Minibinder mutations against S-adenosylmethionine decarboxylase

The target was S-adenosylmethionine decarboxylase from Syntrophoarchaeum, an enzyme of polyamine biosynthesis.

Target sequence: MVEVLKLGDVDAAFTEGGAWGLSTSIDLHGCDPQLIRDPEMIKRYIDELCDLIDMKPFGEMEIVYFGEKNDNGGYSVVQFIETSLISAHFVDRTNNGYIDVFSCKPYDPELVAKFSKEFFRADDMRVHTLIRG

Starting binder sequence: SKKDKEDEKVVRQFRSQIDSLLDQAEATKDPDVIMAILQQLLAVLRAMAKFHKSATPKSKKKLYELHGYIMATIKDVHELYVRAMQAAAAAASN

Co-folded model of the target and the binder:
């Protein structure tokens, strides 16, 4: 079940529809375990994502670990951008990644989802885009 | 065990801190204050992760659940921040 808005529809929602923001939820399945268990690679992902959507990080990136290593545990990351938020959680046992990108500025959700899947070498993904208004 | 009970108290204290910060964020429309609260929520998240390293297995399970709660709270407070920023920008345009 995938519902990803096209960039043209996103632009119309902001300019004509009065959209407050855009949320994209990306569920990655079958990520490369060497990538999702490496906090330096997660930092690189966030930095490259910010460059990709032309958004500059605001404040410190927070990467933390909870749960049991190589089991139910995994890294989480929070990065603020002025009026945007990127957050993610990864699960060691499943190699799943759960990424959320929110912004009050338009961005291309198909581009973000494709980049995320390719970066973590995921087998597949489930993506939802939500216009906030 | 005694360690389980001690850890459980610390986890409850983390929850109380998160709830207090959310209440404070809901009580203001000043975006600078809300951003400061977001930074404090990140500090609580860091403290939870540090405590998690030495927590009992039972308490690690509770911390994992609380981690989900604080991540959701950060997103909620960030929405308050964005709305406050937009309100301030609209006022400046008029």
């Amino acid at each position: 079940m995938v519902e990803v808005l096209k960039l043209g529809d996103v632009d119309a929602a902001f300019t004509e529809g009065g959209a407050w923001g855009l949320s994209t939820s990306i569920d990655l399945h079958g990520c490369d375990p060497q990538l999702i268990r490496d906090p330096e690679m997660i930092k690189r992902y966030i930095d490259e994502l910010c460059d990709l959507i032309d958004m500059k990080p605001f404040g410190e990136m927070e990467i933390v670990y909870f749960g049991e290593k190589n089991d139910n545990g995994g890294y989480s990351v929070v990065q603020f951008i002025e009026t945007s938020l990127i957050s993610a959680h990864f699960v060691d046992r499943t190699n799943n990644g759960y990424i959320d990108v929110f912004s009050c500025k338009p961005y291309d959700p198909e581009l973000v989802a494709k980049f995320s899947k390719e970066f973590f070498r995921a087998d597949d993904m489930r993506v939802h885009t939500l216009i906030r208004g | 065990s005694k360690k389980d009970k001690e850890d459980e108290k610390v986890v409850r204290q983390f929850r109380s801190q998160i709830d207090s910060l959310l209440d404070q964020a809901e009580a203001t429309k000043d975006p600078d204050v809300i951003m400061a609260i977001l930074q404090q929520l990140l500090a609580v998240l860091r403290a939870m992760a540090k405590f998690h390293k030495s927590a009992t297995p039972k308490s690690k399970k509770k911390l994992y659940e609380l981690h989900g709660y604080i991540m959701a709270t950060i997103k909620d407070v960030h929405e308050l921040y964005v709305r406050a920023m937009q309100a301030a920008a609209a006022a400046a345009s008029n």

The site lay mainly on the target's strands, where Trp20, Phe66, Val78, Phe80, Leu85 and Phe102 offered hydrophobic surface alongside charged Glu62, Asp100 and Arg132. The 94-residue helical binder met it with helices 2 and 3. All structures and binding outcomes here were computed, and none was measured experimentally. Each mutant was compared with the baseline, the best design up to that point.

1. Y81H, in helix 3, left predicted binding about the same. The binder's Tyr81 had only grazed target Glu82, and histidine made no stable contact. Binder Val82 also lost its packing on target Thr83, at no evident cost. The starting design remained the baseline.

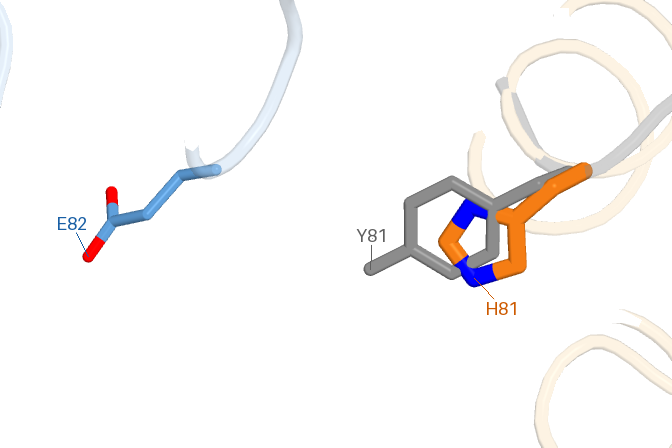
Y81H near target Glu82, with the old side chain in gray, the new one in orange and target residues in blue. Here and below, any dashes link polar atoms that lie close in one sampled model; a bond that most other predictions lack is treated as absent in the text.

2. R46D, in helix 2, was neither favored nor disfavored by the calculation. The binder's Arg46 had packed against target Glu62 and formed a salt bridge with it, whereas aspartate put a negative charge nearby. Tolerance of this reversal suggested that the pair contributed little. Arginine was kept.

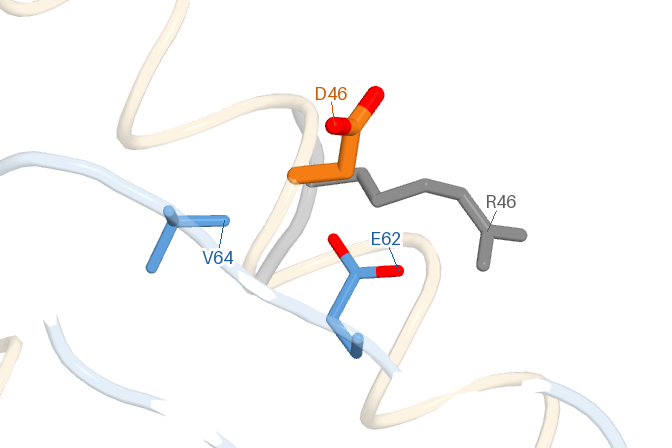
R46D with target Glu62 and Val64.

3. V82P, in helix 3, produced no clear predicted change and was not adopted. The binder's valine had packed on target Trp20, Thr83 and Cys104; proline touched Trp20, Phe102 and Cys104. Binder Glu79 and Gln86 both lost their contacts with Trp20. Proline usually strains a helix, but here it still fitted against the hydrophobic patch.

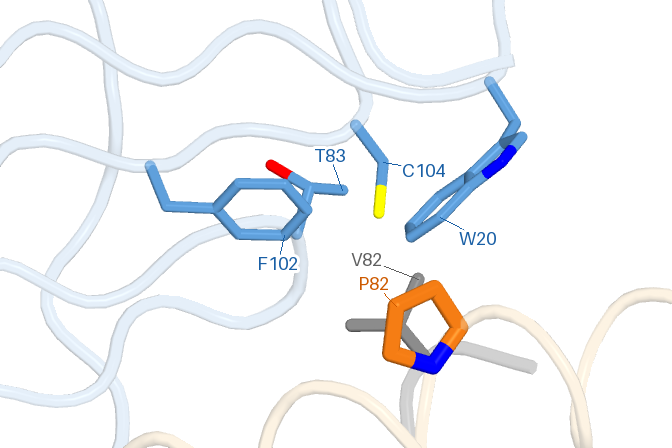
V82P with target Trp20, Thr83, Phe102 and Cys104.

4. E79K, in helix 3, was predicted to strengthen binding and became the baseline. The binder's glutamate had packed on target Trp20 and formed a salt bridge with Arg132. Lysine lay against Phe102 and Arg132, despite sharing the arginine's charge. Elsewhere, binder Met71, Tyr81 and Val82 gained contacts with target Ser76, Thr83 and Phe102, respectively, while Val82 left Cys104 and Gln86 lost a hydrogen bond to Trp20. These mixed changes offered no clear explanation for the gain.

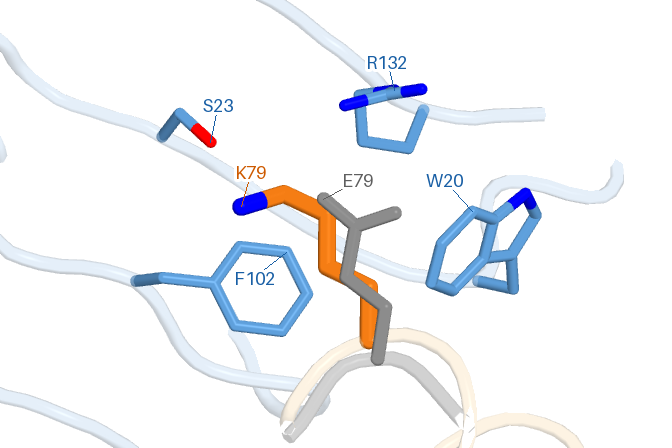
E79K with target Trp20, Phe102 and Arg132.

5. A49G, in helix 2, made little difference to predicted affinity. The binder's alanine had rested on target Val64 and Phe66, while glycine only brushed Phe66. The methyl group appeared dispensable, but removing it offered nothing, and Ala49 stayed.

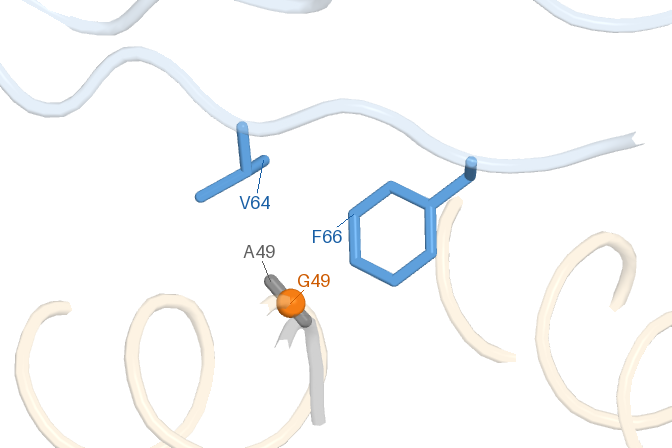
A49G with target Val64 and Phe66.

6. V11T, in helix 1, was neutral in the calculation and was set aside. Neither side chain made a lasting contact with the target, so the added hydroxyl had no partner across the interface.

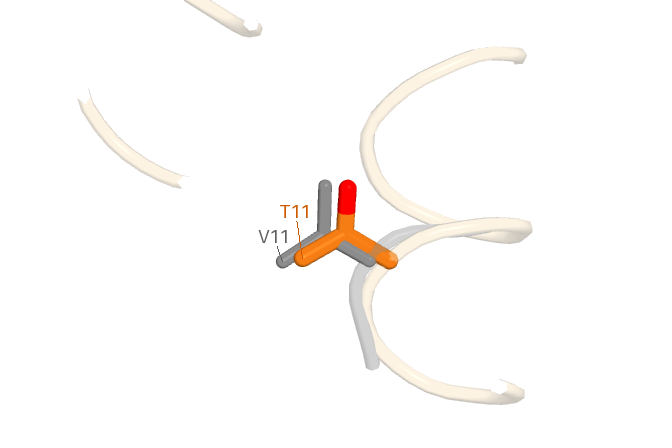
V11T, with no target residue close enough to be drawn.

7. With A49N, in helix 2, predicted binding again held level. Asparagine kept the alanine's packing on target Val64 and Phe66 and added a hydrogen bond to the backbone of Tyr65. That bond may only have repaid the cost of taking an amide out of water. The baseline was unchanged.

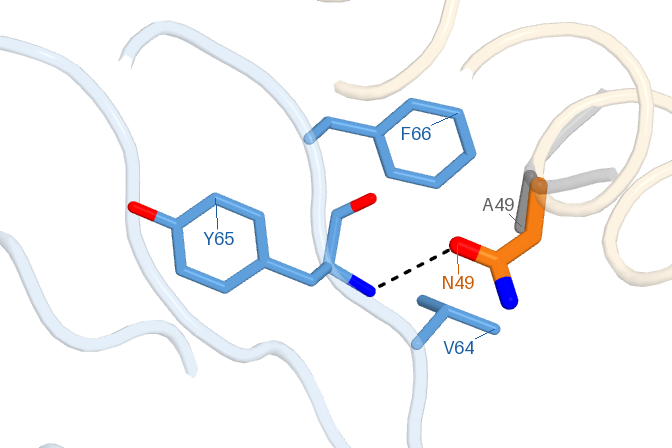
A49N with target Val64, Tyr65 and Phe66.

8. V82P, now on the baseline carrying Lys79, was predicted to bind worse and was dropped. Here the binder's valine had packed on target Trp20, Thr83 and Phe102, but proline reached only Cys104. Binder Lys79 also lost Phe102, and Gln86 lost a hydrogen bond to the Trp20 backbone. Proline had kept aromatic contacts in mutant 3, so its cost seemed to depend on whether the surroundings let that packing survive.

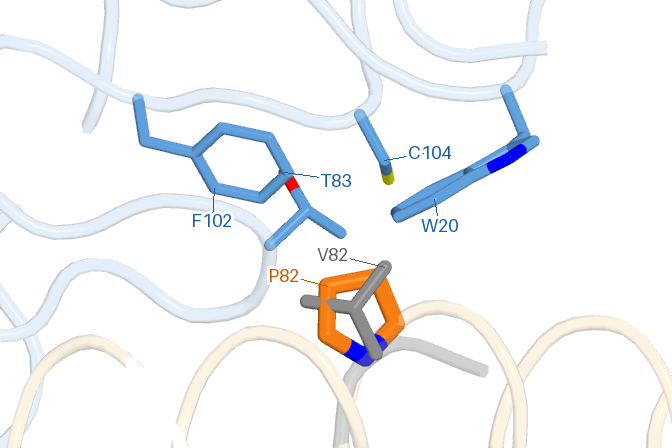
V82P with target Trp20, Thr83, Phe102 and Cys104.

9. R83A, in helix 3, was disfavored by the calculation. The binder's arginine had lain against target Trp20, which alanine did not reach. Binder Lys79 lost Phe102 as well, although Val82 regained Cys104. An arginine's long chain and flat, charged tip suit an indole ring, and losing that cover probably contributed. Arg83 was retained.

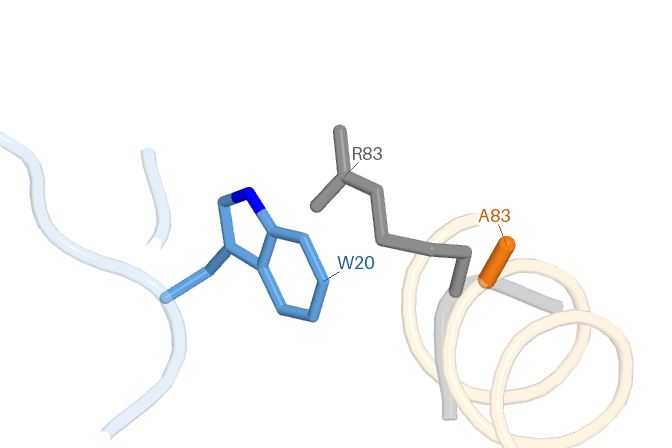
R83A with target Trp20.

10. Q39R, in helix 2, gave neither a predicted gain nor a loss. The binder's glutamine had skimmed target Phe80, and arginine skimmed Phe58 instead. Neither engaged an aromatic ring closely, and the mutation was not carried forward.

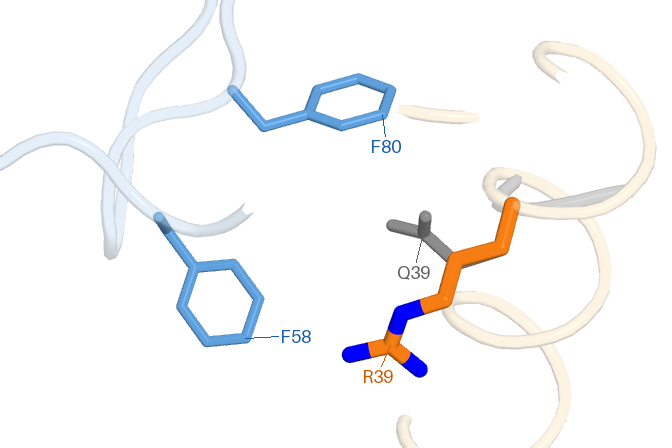
Q39R with target Phe58 and Phe80.

11. H52F, in helix 2, was expected to enhance affinity and joined E79K in the baseline. The binder's histidine had packed on target Phe66 and Gly67 and hydrogen-bonded to the Gly67 backbone. Phenylalanine gave up that bond, kept the packing and extended it to Glu68. Binder Lys60 gained a salt bridge with Glu68, Tyr64 a hydrogen bond to its backbone, and Met35 a contact with target Phe80. Meanwhile, binder Leu45 and Ala49 left target Val64, and Tyr64 left Phe66. The larger nonpolar ring may have seated the binder better against this loop.

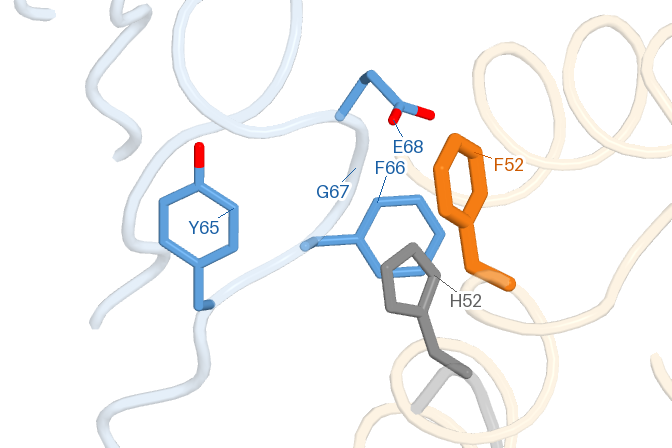
H52F with target Phe66, Gly67 and Glu68.

12. K79M, in helix 3, was predicted to bind about as well as the baseline. In this background the binder's lysine packed on target Trp20, Phe102 and Arg132. Methionine did the same without the like-charge pairing, and binder Arg83 added a hydrogen bond to the backbone of target Gly133. The positive charge seemed unnecessary, but lysine stayed.

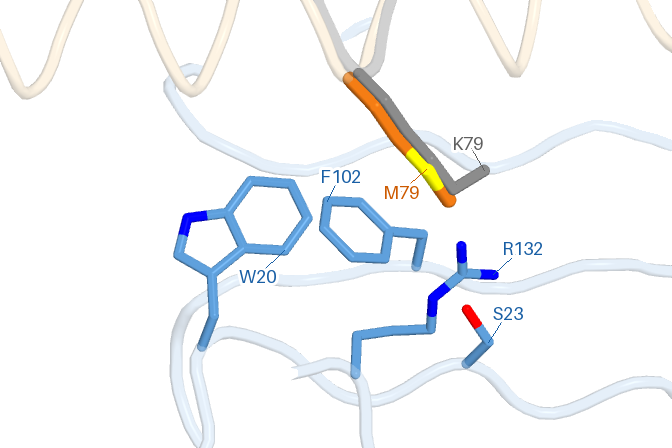
K79M with target Trp20, Phe102 and Arg132.

13. Q86T, in helix 3, had no appreciable effect on predicted binding. The binder's glutamine had hydrogen-bonded to target Trp20, while the shorter threonine made no persistent contact. The bond appeared to be worth little, and the baseline stood.

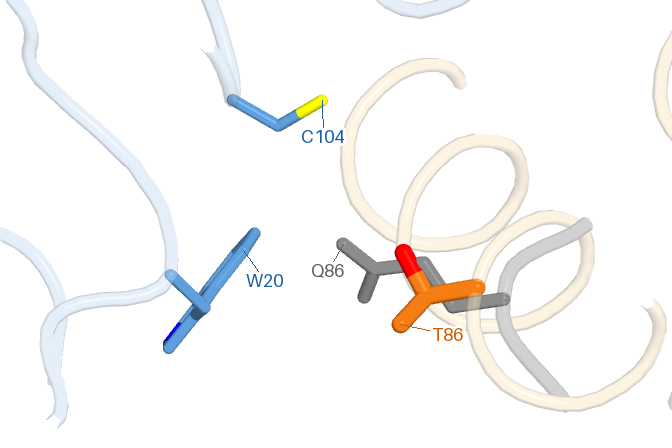
Q86T with target Trp20 and Cys104.

14. Y64R, in helix 3, was predicted to weaken binding and was discarded. The binder's tyrosine had packed on target Gly67 and Asn72 and hydrogen-bonded to the Glu68 backbone; arginine kept only the Asn72 contact. Other contacts shifted too: binder Leu45 gained target Val64, Val82 gained Phe102, Lys79 left Arg132, and Gln86 switched its hydrogen bond to the Trp20 backbone. A rigid ring with a hydroxyl probably fitted the loop better than a flexible, charged chain.

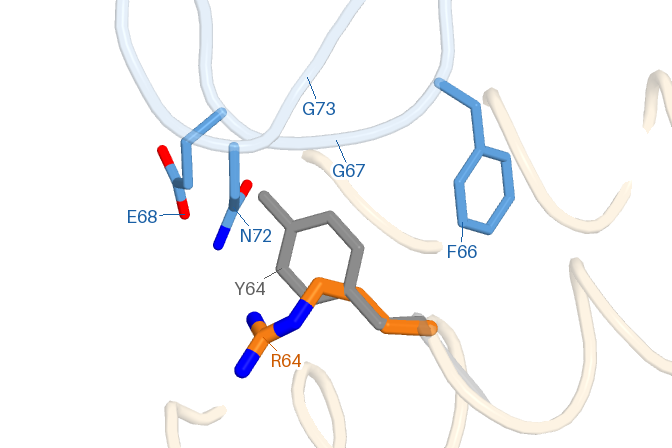
Y64R with target Gly67, Glu68 and Asn72.

15. For Y69L, in helix 3, the calculation showed no real preference. Neither residue held a contact with the target. Binder Phe52 lost its packing on target Phe66 without an evident penalty, and Tyr69 was kept.

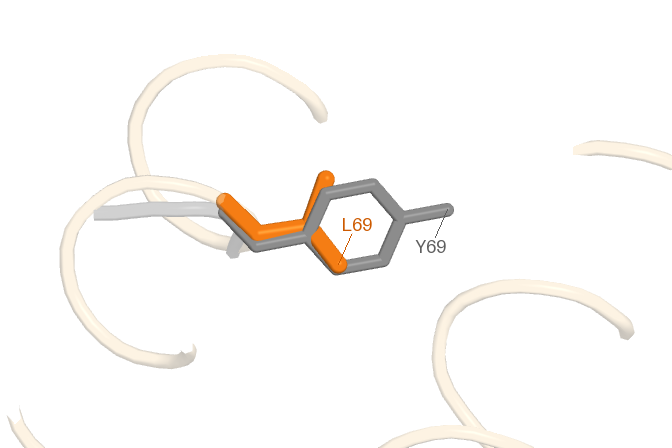
Y69L, with no target residue near enough to be shown.

16. K79Q, in helix 3, left expected affinity essentially unchanged. Glutamine kept the lysine's contact with target Trp20, lost Phe102 and hydrogen-bonded to Arg132 instead of packing against it. A neutral polar residue thus appeared adequate, though it did not displace the baseline.

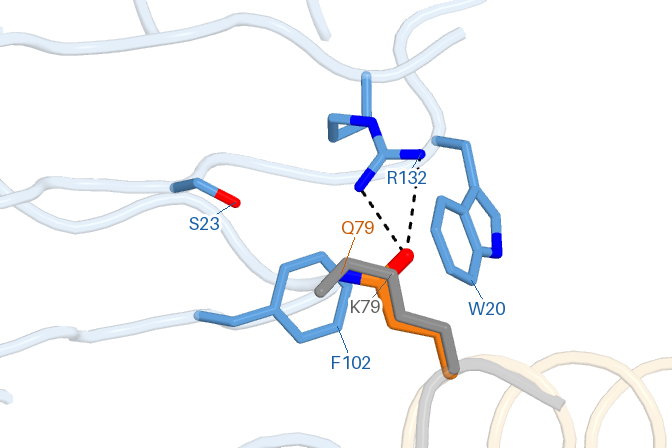
K79Q with target Trp20, Phe102 and Arg132.

17. K79E, which restored the original helix 3 residue, was also predicted to bind about equally well and was not adopted. Glutamate packed on target Trp20 and re-formed the Arg132 salt bridge but did not touch Phe102, while binder Lys75 lost its packing on target Asp100. The advantage of lysine in mutant 4 was therefore not evident with Phe52 present, and the contacts did not reveal why.

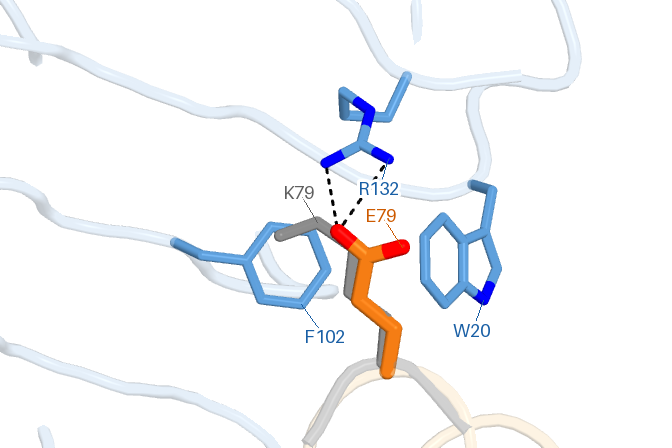
K79E with target Trp20, Phe102 and Arg132.

18. M71K, in helix 3, gave a predicted loss and was rejected. The binder's methionine had packed on target Ser76, whereas lysine made only glancing contact with Ser76 and His89. Binder Lys75 also left target Leu85, and Gln86 lost its hydrogen bond to Trp20. This largely uncharged stretch of strand probably gave an ammonium group little in exchange for its lost water.

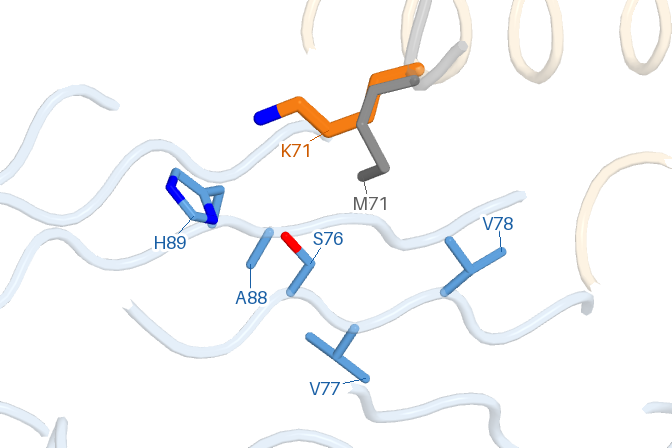
M71K with target Ser76, Val78 and His89.

The best design carried H52F and E79K. It was predicted to bind far better than the starting design, with a confidently modelled interface.

Final binder sequence: SKKDKEDEKVVRQFRSQIDSLLDQAEATKDPDVIMAILQQLLAVLRAMAKFFKSATPKSKKKLYELHGYIMATIKDVHKLYVRAMQAAAAAASN

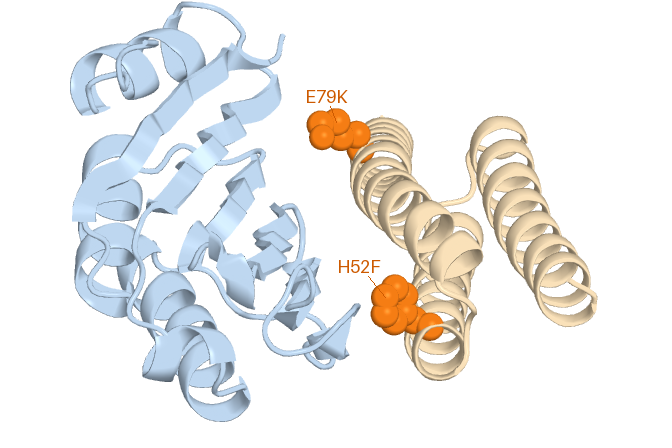
The final complex, with the target in pale blue, the binder in pale orange and the side chains that differ from the start as orange spheres.

Overall, the predictions favored aromatic binder residues at the target's Gly67–Asn72 loop: phenylalanine over histidine at position 52, and tyrosine over arginine at 64. Over target Ser76, they favored nonpolar Met71. At target Trp20, they favored the long side chain of Arg83, with Val82 a safer neighbor than proline. Position 79 accepted lysine, methionine, glutamine or glutamate once Phe52 was present, so no particular charge appeared necessary.

The rest of the modelled interface included binder Met35, Leu38 and Leu42 around target Phe80, Met48 and His67 on Phe66, His78 among Phe80, Leu85 and Phe102, and salt bridges from Lys60 to Glu68 and Lys75 to Asp100. These positions were never mutated, so their individual importance remained untested. The mutations tried at binder positions 11, 39, 46, 49, 69, 81 and 86 mattered little, even when a hydrogen bond or salt bridge was made or broken. The predictions thus favored preserving close packing, and avoiding arginine at 64, lysine at 71, proline at 82 and a side chain at 83 too short to reach target Trp20.